Scientist: This site on a nitroreductase domain-containing protein from Actinomycetota mixes many arginines with hydrophobic side chains and loop backbone. How does a 65-residue minibinder satisfy all three?

The target: MRAQTAVPVHEVIATRRSPRSFDQSAMLSDTDLIAIMEAARWAPSAFNGQPWRFFIGKRGEEVFSRTLSSLIEFNQQWAQNSSALILVAAKPTRDDGSIHADYQFDCGLAVAQLVFETHSRGFVAHQMTGFDKEKARENLAMASDLVPVVAIAIGKQDLPEKLPDAMAERELAPRARKPLEEIVIAGLPQL

The starting binder: RDYLEMTDEELEEYKEEIAKIRGLSDEEVEEIEEEVEEAEKRRPDGKLSKVDILMLYADGDYDYF

This is the structural model for those sequences.
């Protein structure tokens, strides 16, 4: 369902959602995965610090199962049907040991770009913070200088009706956002 | 687990479990409960299902509200 906007925006922005219904038979090609990761790689970052680090597994691979088992159980039930799981981590320190204060913002830029590339290729992505960070560190043998940030399920969207009724209702519901006038504190053109 | 048939008591247990796993502070839990109240105001019948409430705890609900 298309976002309601005051003026037209890019198709990907208007149509992007975070569904939970995935086609269990759909595969993410190596080329698609590489393109999605290239979109993340080309995000801007403060001083080109590039703090983002990724653990990626397609369904059937070890990294997928290790990431899946770190999700809270509620999220495992639907995310197991995705084509790929990504655990996004950050390196919050630079090579000289100084703090990369903007690392969370920069990771957000990379994730936003990979989500849009995923969507533009006919797949969908669902970001979640409902995972056990310590379990993710252990399951993925994460280096001590990395911090888990977000987990992402990627797959081909399937029918919402394949979900339990309450989840299907949520997936079909219209999306809402605060009005522009509420989030633009100063300078919003009036028209 | 069968989240479609959870009791009120089970819902409260699952909220606490998820909050612990995610490391949510008391303030963050209160923010989620405020989101539940706001989401219920937007519904015609003034209620979220137990599954809807649990989804707010489970993943931060990047799309629903």
């Amino acid at each position: 369902m298309r976002a309601q906007t005051a003026v037209p925006v890019h198709e990907v922005i208007a149509t992007r959602r975070s569904p939970r219904s995935f086609d269990q038979s759909a595969m993410l090609s190596d080329t698609d995965l590489i393109a999605i990761m290239e979109a993340a790689r080309w995000a801007p970052s403060a001083f080109n610090g590039q703090p983002w680090r990724f653990f990626i597994g397609k369904r059937g691979e070890e990294v997928f199962s290790r990431t899946l088992s770190s999700l809270i159980e509620f999220n495992q039930q639907w995310a197991q049907n995705s084509s790929a799981l990504i655990l996004v981590a950050a390196k919050p320190t630079r090579d000289d040991g100084s703090i990369h204060a903007d690392y969370q913002f920069d990771c957000g830029l990379a994730v936003a770009q990979l989500v849009f590339e995923t969507h533009s290729r006919g797949f969908v992505a669902h970001q979640m913070t409902g995972f056990d960070k310590e379990k993710a560190r252990e399951n993925l043998a994460m280096a001590s200088d990395l911090v888990p940030v977000v987990a992402i399920a990627i797959g081909k969207q399937d029918l919402p009706e394949k979900l339990p009724d309450a989840m299907a209702e949520r997936e079909l519901a219209p999306r809402a956002r605060k009005p522009l006038e509420e989030i633009v504190i100063a300078g919003l053109p009036q028209l | 687990r069968d989240y479609l048939e959870m009791t009120d008591e089970e819902l409260e247990e699952y909220k606490e479990e998820i909050a612990k796993i995610r490391g949510l502070s008391d303030e963050e839990v209160e923010e989620i409960e405020e989101e539940v109240e706001e989401a219920e105001k937007r519904r015609p019948d003034g209620k979220l299902s137990k599954v809807d409430i649990l989804m707010l705890y489970a993943d931060g609900d990047y799309d629903y509200f």

Colleague: We can compare variants with the running best, initially that starting binder. Every structure and outcome here is computed, and nothing is measured.

Scientist: Take R1K/M55Y. Binder Arg1 hydrogen-bonds through its backbone to target Gln77, and Met55, in the binder's third helix, lies against target Arg20, Phe74, Met167 and Arg170.

Colleague: Predicted binding is reduced, and no reliable pose emerges. A rigid ring may fit poorly where flexible methionine sits, though either edit could be responsible.

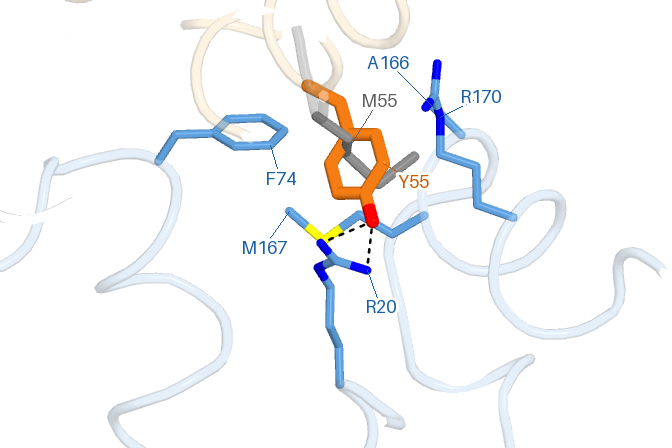
M55Y near target Arg20, Phe74, Met167 and Arg170, with the old side chain gray, the new orange and target residues blue. Throughout, dashed lines are the polar contacts of just the one model drawn; some don't hold up in repeat predictions, and the text doesn't count them.

Scientist: And D59L/Y62Q? Binder Asp59 forms a salt bridge with target Arg20, while Tyr62 rests on target Gln127.

Colleague: It comes out behind in the prediction, its placement uncertain. Leucine cannot pair with arginine, which may contribute.

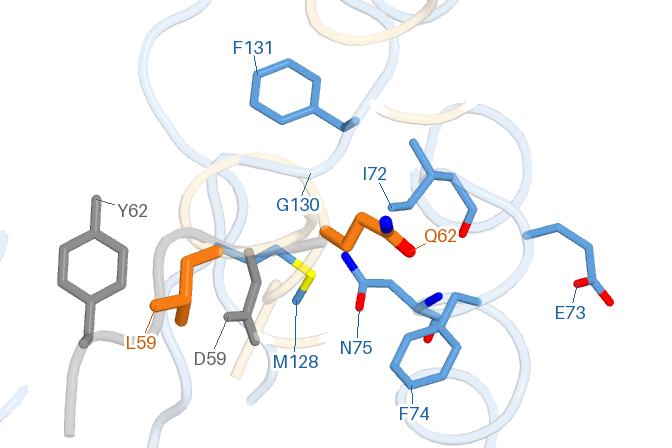
D59L/Y62Q overlaid on the earlier pose, near target Phe74, Asn75 and Met128.

Scientist: What about L54I/D61Y? Binder Leu54 contacts target Phe74, and Asp61, in the tail, grazes target Arg170.

Colleague: Predicted binding is improved, making this the running best. Ile54 keeps Phe74, and Tyr61 lies along target Gln127, Met128 and Thr129, plausibly burying more surface. Binder Tyr14 also reaches Phe74, while Tyr62 leaves Gln127.

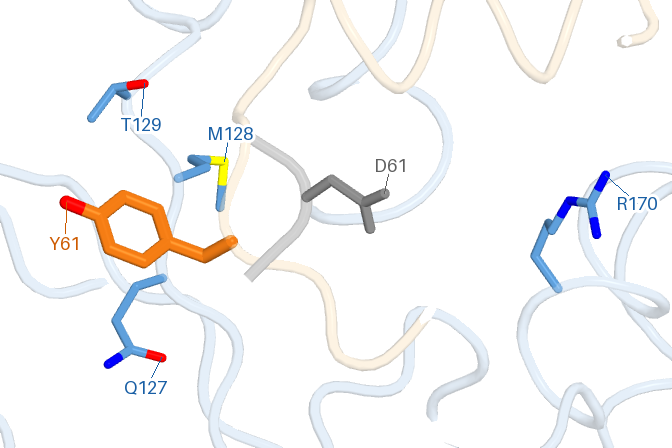
D61Y with target Gln127, Met128, Thr129 and Arg170.

Scientist: Suppose I54L/Y61V changes those same residues, now against target Phe74 and the Gln127 stretch.

Colleague: That is predicted to be severely damaging, with no dependable pose. Leucine merely restores the starting residue, so I suspect valine is too short to replace the ring.

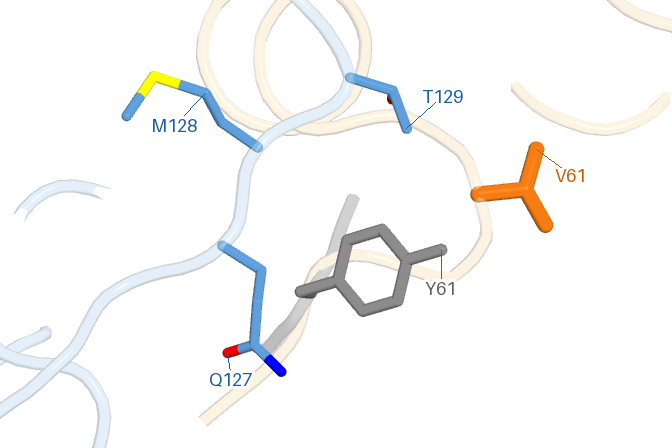
Y61V overlaid on the earlier pose, beside target Gln127, Met128 and Thr129.

Scientist: How does A58G/D59S fare? Binder Ala58 makes backbone hydrogen bonds to target Asn75 and Gly130; Asp59 now bonds to target His126 and Thr129.

Colleague: Predicted binding is essentially unchanged, so the running best stays. The Asn75 and His126 bonds go, but backbone bonds to Gly130 and Thr129 persist, and new ones from the binder's tail may compensate.

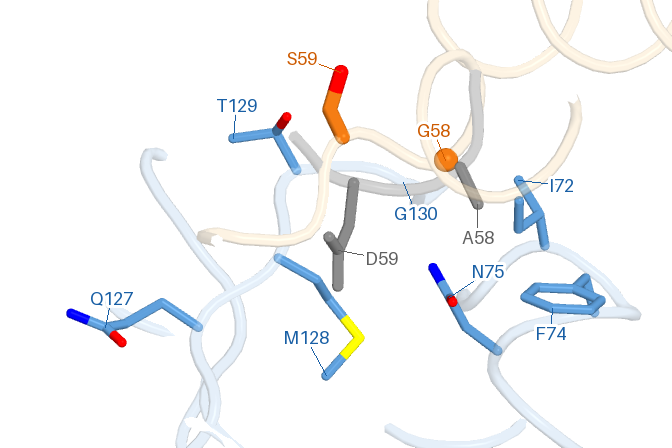
A58G/D59S near target Asn75, Thr129 and Gly130.

Scientist: Consider Y61L/F65L. Binder Tyr61 covers the target's Gln127 stretch, and Phe65 leans on target Arg170.

Colleague: The pair is predicted to impair binding. Leu61 finds no lasting contact, and Leu65 only brushes Arg170. Hydrophobicity alone seems a poor substitute for flat rings.

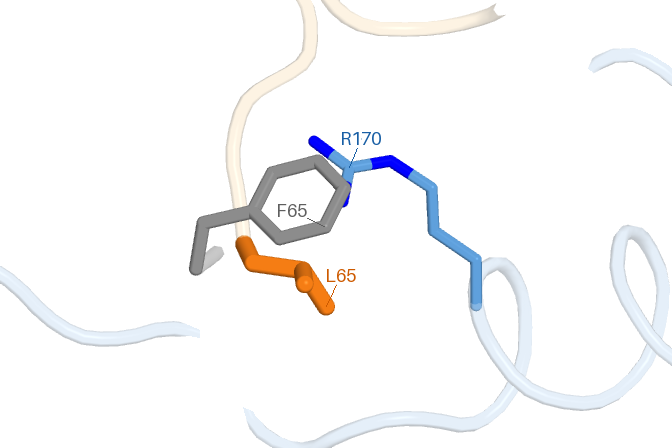
F65L beside target Arg170.

Scientist: And E17K/F65Q? Glu17, in the binder's first helix, has no persistent target partner; Phe65 has target Arg170.

Colleague: This variant falls behind in the prediction. Lys17 remains unengaged, and Gln65 trades Arg170 for a backbone bond to target Arg16. Binder Tyr14 also stops packing against target Phe74. Losing the ring may matter, as may adding positive charge to the binder.

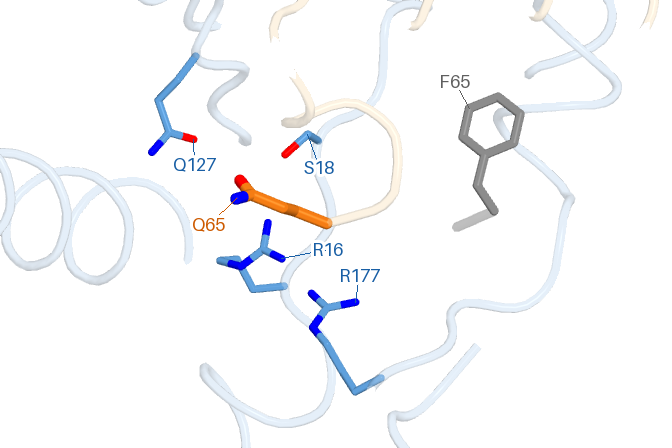
F65Q near target Arg16, Ser18 and Arg177, with the old binder overlaid on the new pose.

Scientist: What of M55L/A58I? Binder Met55 touches target Arg20, Phe74 and Arg170, and Ala58 bonds to target Asn75 and Gly130.

Colleague: Predicted binding is sharply reduced, without a trustworthy pose. Branched side chains may crowd a helix that approaches the target this closely.

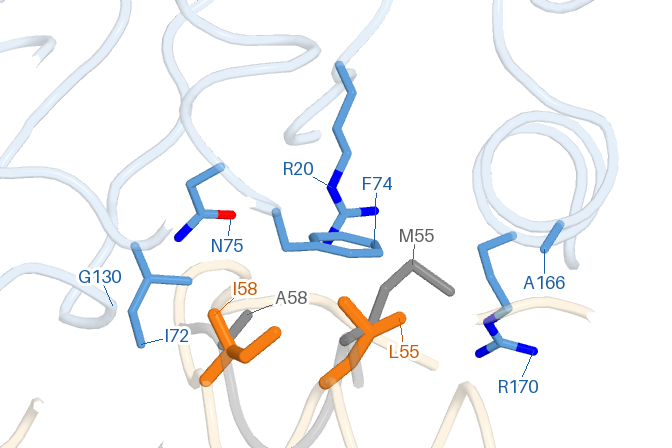
M55L/A58I near target Arg20, Phe74, Gly130 and Arg170.

Scientist: Take Y3F/A58G. Binder Tyr3 hydrogen-bonds to target Glu73 and the Phe74 backbone, and contacts the Phe74 side chain. Ala58 has its two backbone bonds.

Colleague: It comes out ahead in the prediction and becomes the running best. Phe3 nestles against target Glu73, Phe74 and Gln77, and Gly58 keeps both bonds. The hydroxyl appears dispensable, but neither edit can be credited alone.

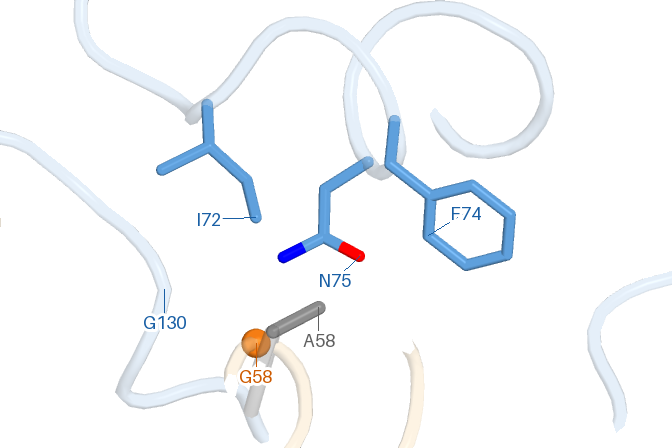
A58G among target Ile72, Phe74, Asn75 and Gly130.

Scientist: What happens with F3A/Y64H? Binder Phe3 sits on that patch, while Tyr64 bonds to target Arg20 and lies against target Arg170.

Colleague: Predicted binding is reduced. Ala3 loses the patch; His64 gives up Arg20 but touches target Arg170 and Ala173. The missing ring at position 3 is a likely cost.

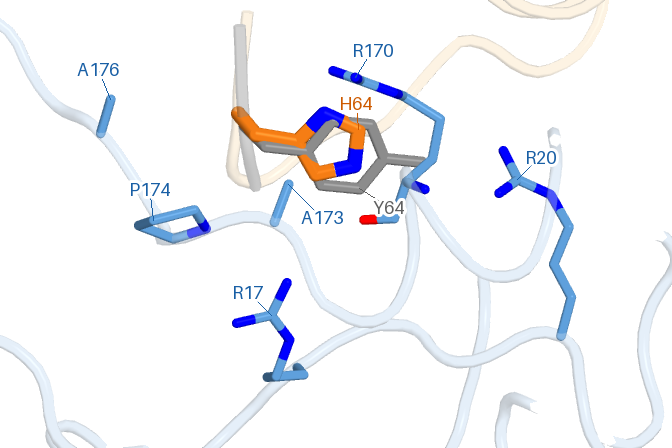
Y64H near target Arg20, Arg170 and Ala173.

Scientist: F3Y/Y61D restores starting residues where binder Phe3 meets the target's Phe74 patch and Tyr61 its Gln127 stretch. What follows?

Colleague: It lands far behind in the prediction, in a different pose. Tyr3 moves toward target Trp78 and Pro164, and Asp61 holds nothing steadily. Since Tyr3 was compatible with the earlier pose, losing Tyr61 seems the likelier cause.

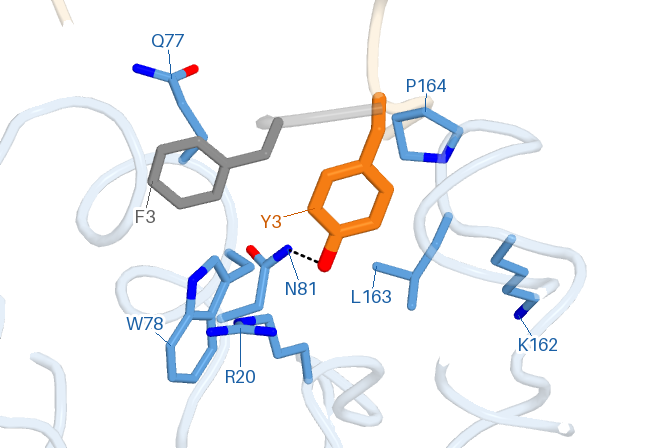
F3Y near target Gln77, Trp78 and Pro164, with the old binder overlaid on the new pose.

Scientist: How about L4E/I21A? Binder Leu4 contacts target Pro164, and Ile21, in the first helix, contacts target Ile72 and Asp132.

Colleague: These edits are predicted to be advantageous and are carried forward. Glu4 skims target Ala166. Ala21 keeps Asp132, and both it and binder Arg22 gain backbone bonds to target Lys133. Perhaps the smaller side chain lets the helix settle closer.

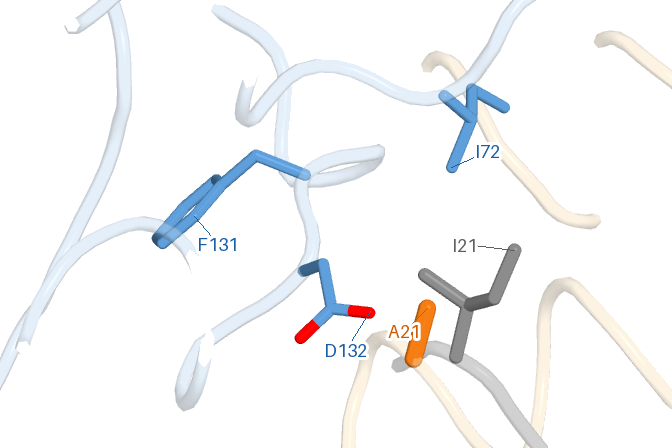
I21A beside target Ile72, Phe131 and Asp132.

Scientist: And G58N/D63S? Binder Gly58 bonds to target Asn75 and Gly130. Asp63 forms salt bridges with target Arg16 and Arg177, plus a backbone bond to target Ala176.

Colleague: This is predicted to impair binding greatly, and the pose shifts. Asn58 touches target Ile72 and Asn75 but loses Gly130; Ser63 bonds to target His126 instead of the arginines. Added bulk and lost charge could both contribute.

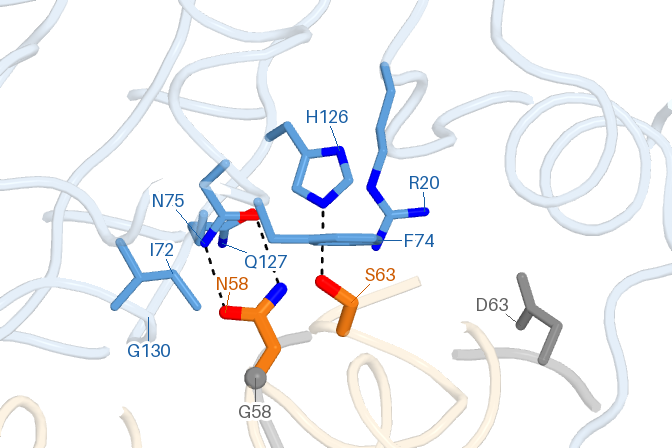
G58N/D63S near target Ile72, Asn75 and His126, with the old binder overlaid on the new pose.

Scientist: Consider L48D/D63N. Binder Leu48, in a loop, only grazes target Arg170, and Asp63 bridges those two arginines.

Colleague: Predicted binding is greatly reduced, with no reliable placement. Asparagine keeps aspartate's shape without its charge, suggesting that the charge matters, although Asp48 might also disturb the binder's fold.

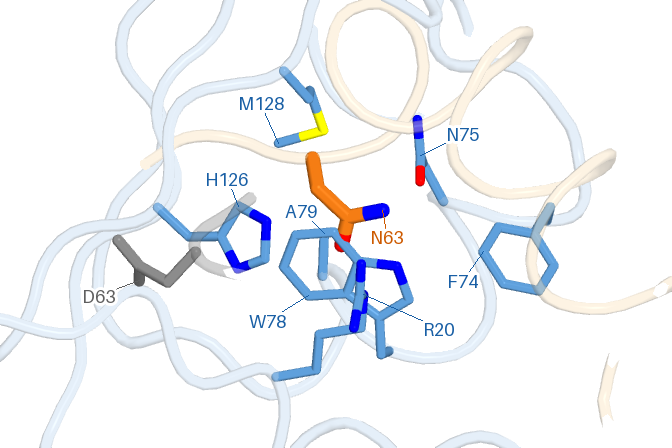
D63N overlaid on the earlier pose, near target Arg20, Phe74 and His126.

Scientist: What about G23E/Y62L? Neither of these binder loop residues has a steady target contact.

Colleague: The pair is predicted to improve binding and becomes the running best. Glu23 lies against target Lys133 and forms a salt bridge with target Arg137, which may outweigh repulsion from nearby target Glu134. Leu62 just brushes target Arg20.

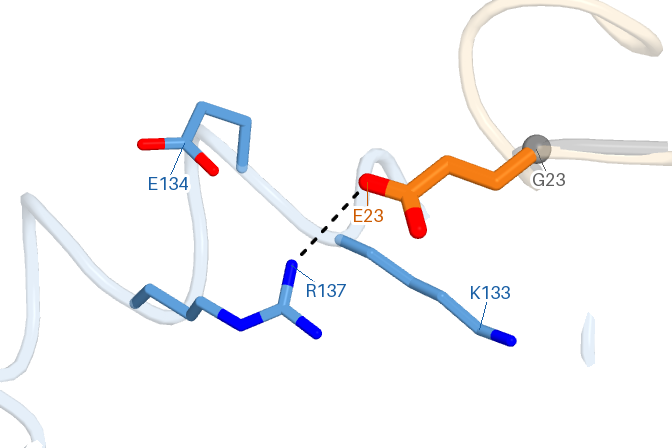
G23E with target Lys133, Glu134 and Arg137.

Scientist: And R1H/V51A? Binder Arg1 now pairs with target Glu73, and Val51, in the third helix, touches target Phe74 and Ala166.

Colleague: It comes out far behind in the prediction, with no credible pose. Mostly neutral histidine would weaken the ion pair, and alanine would cover less hydrophobic surface; their effects cannot be separated.

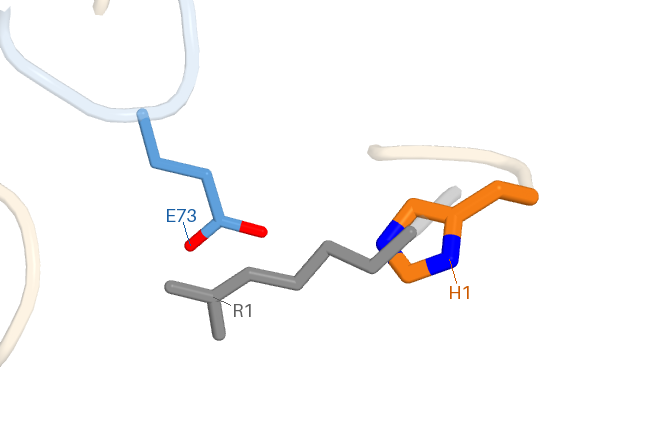
R1H overlaid on the earlier pose, beside target Glu73.

Scientist: Which design is best overall?

Colleague: The one carrying Y3F/L4E/I21A/G23E/L54I/A58G/D61Y/Y62L. It comes out far ahead of the start in the prediction, with a confidently modelled interface.

Its sequence: RDFEEMTDEELEEYKEEIAKARELSDEEVEEIEEEVEEAEKRRPDGKLSKVDIIMLYGDGYLDYF

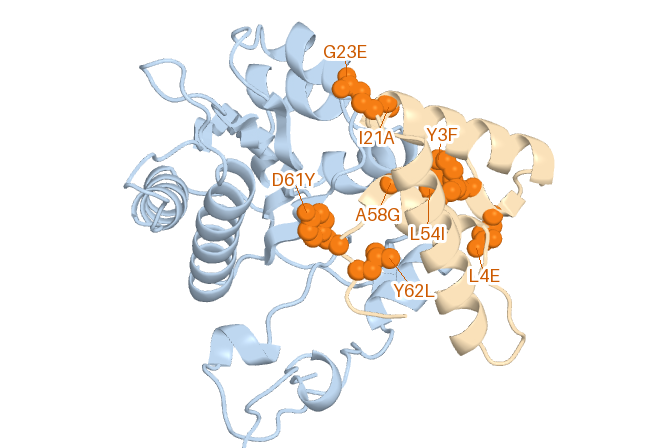
The final complex, with the target pale blue, the binder pale orange and side chains differing from the start as orange spheres.

Scientist: So what does this target want from a binder?

Colleague: With the caution that every edit came paired, the predictions favor surrounding target Phe74 with binder Phe3, Tyr14, Val51, Ile54 and Met55. They favor aromatic rings at binder position 61, along target Gln127 and Thr129, and at 64 and 65, against target Arg170. Small residues suit binder positions 21 and 58, where backbone bonds form. Acids suit the target's arginines: binder Asp63 for Arg16 and Arg177, Asp52 for Arg170, and Glu23 for Arg137, while binder Arg1 answers target Glu73. The predictions argue against adding bulk at 58, replacing Met55, removing the rings at 3, 61 or 65, or neutralizing Asp63.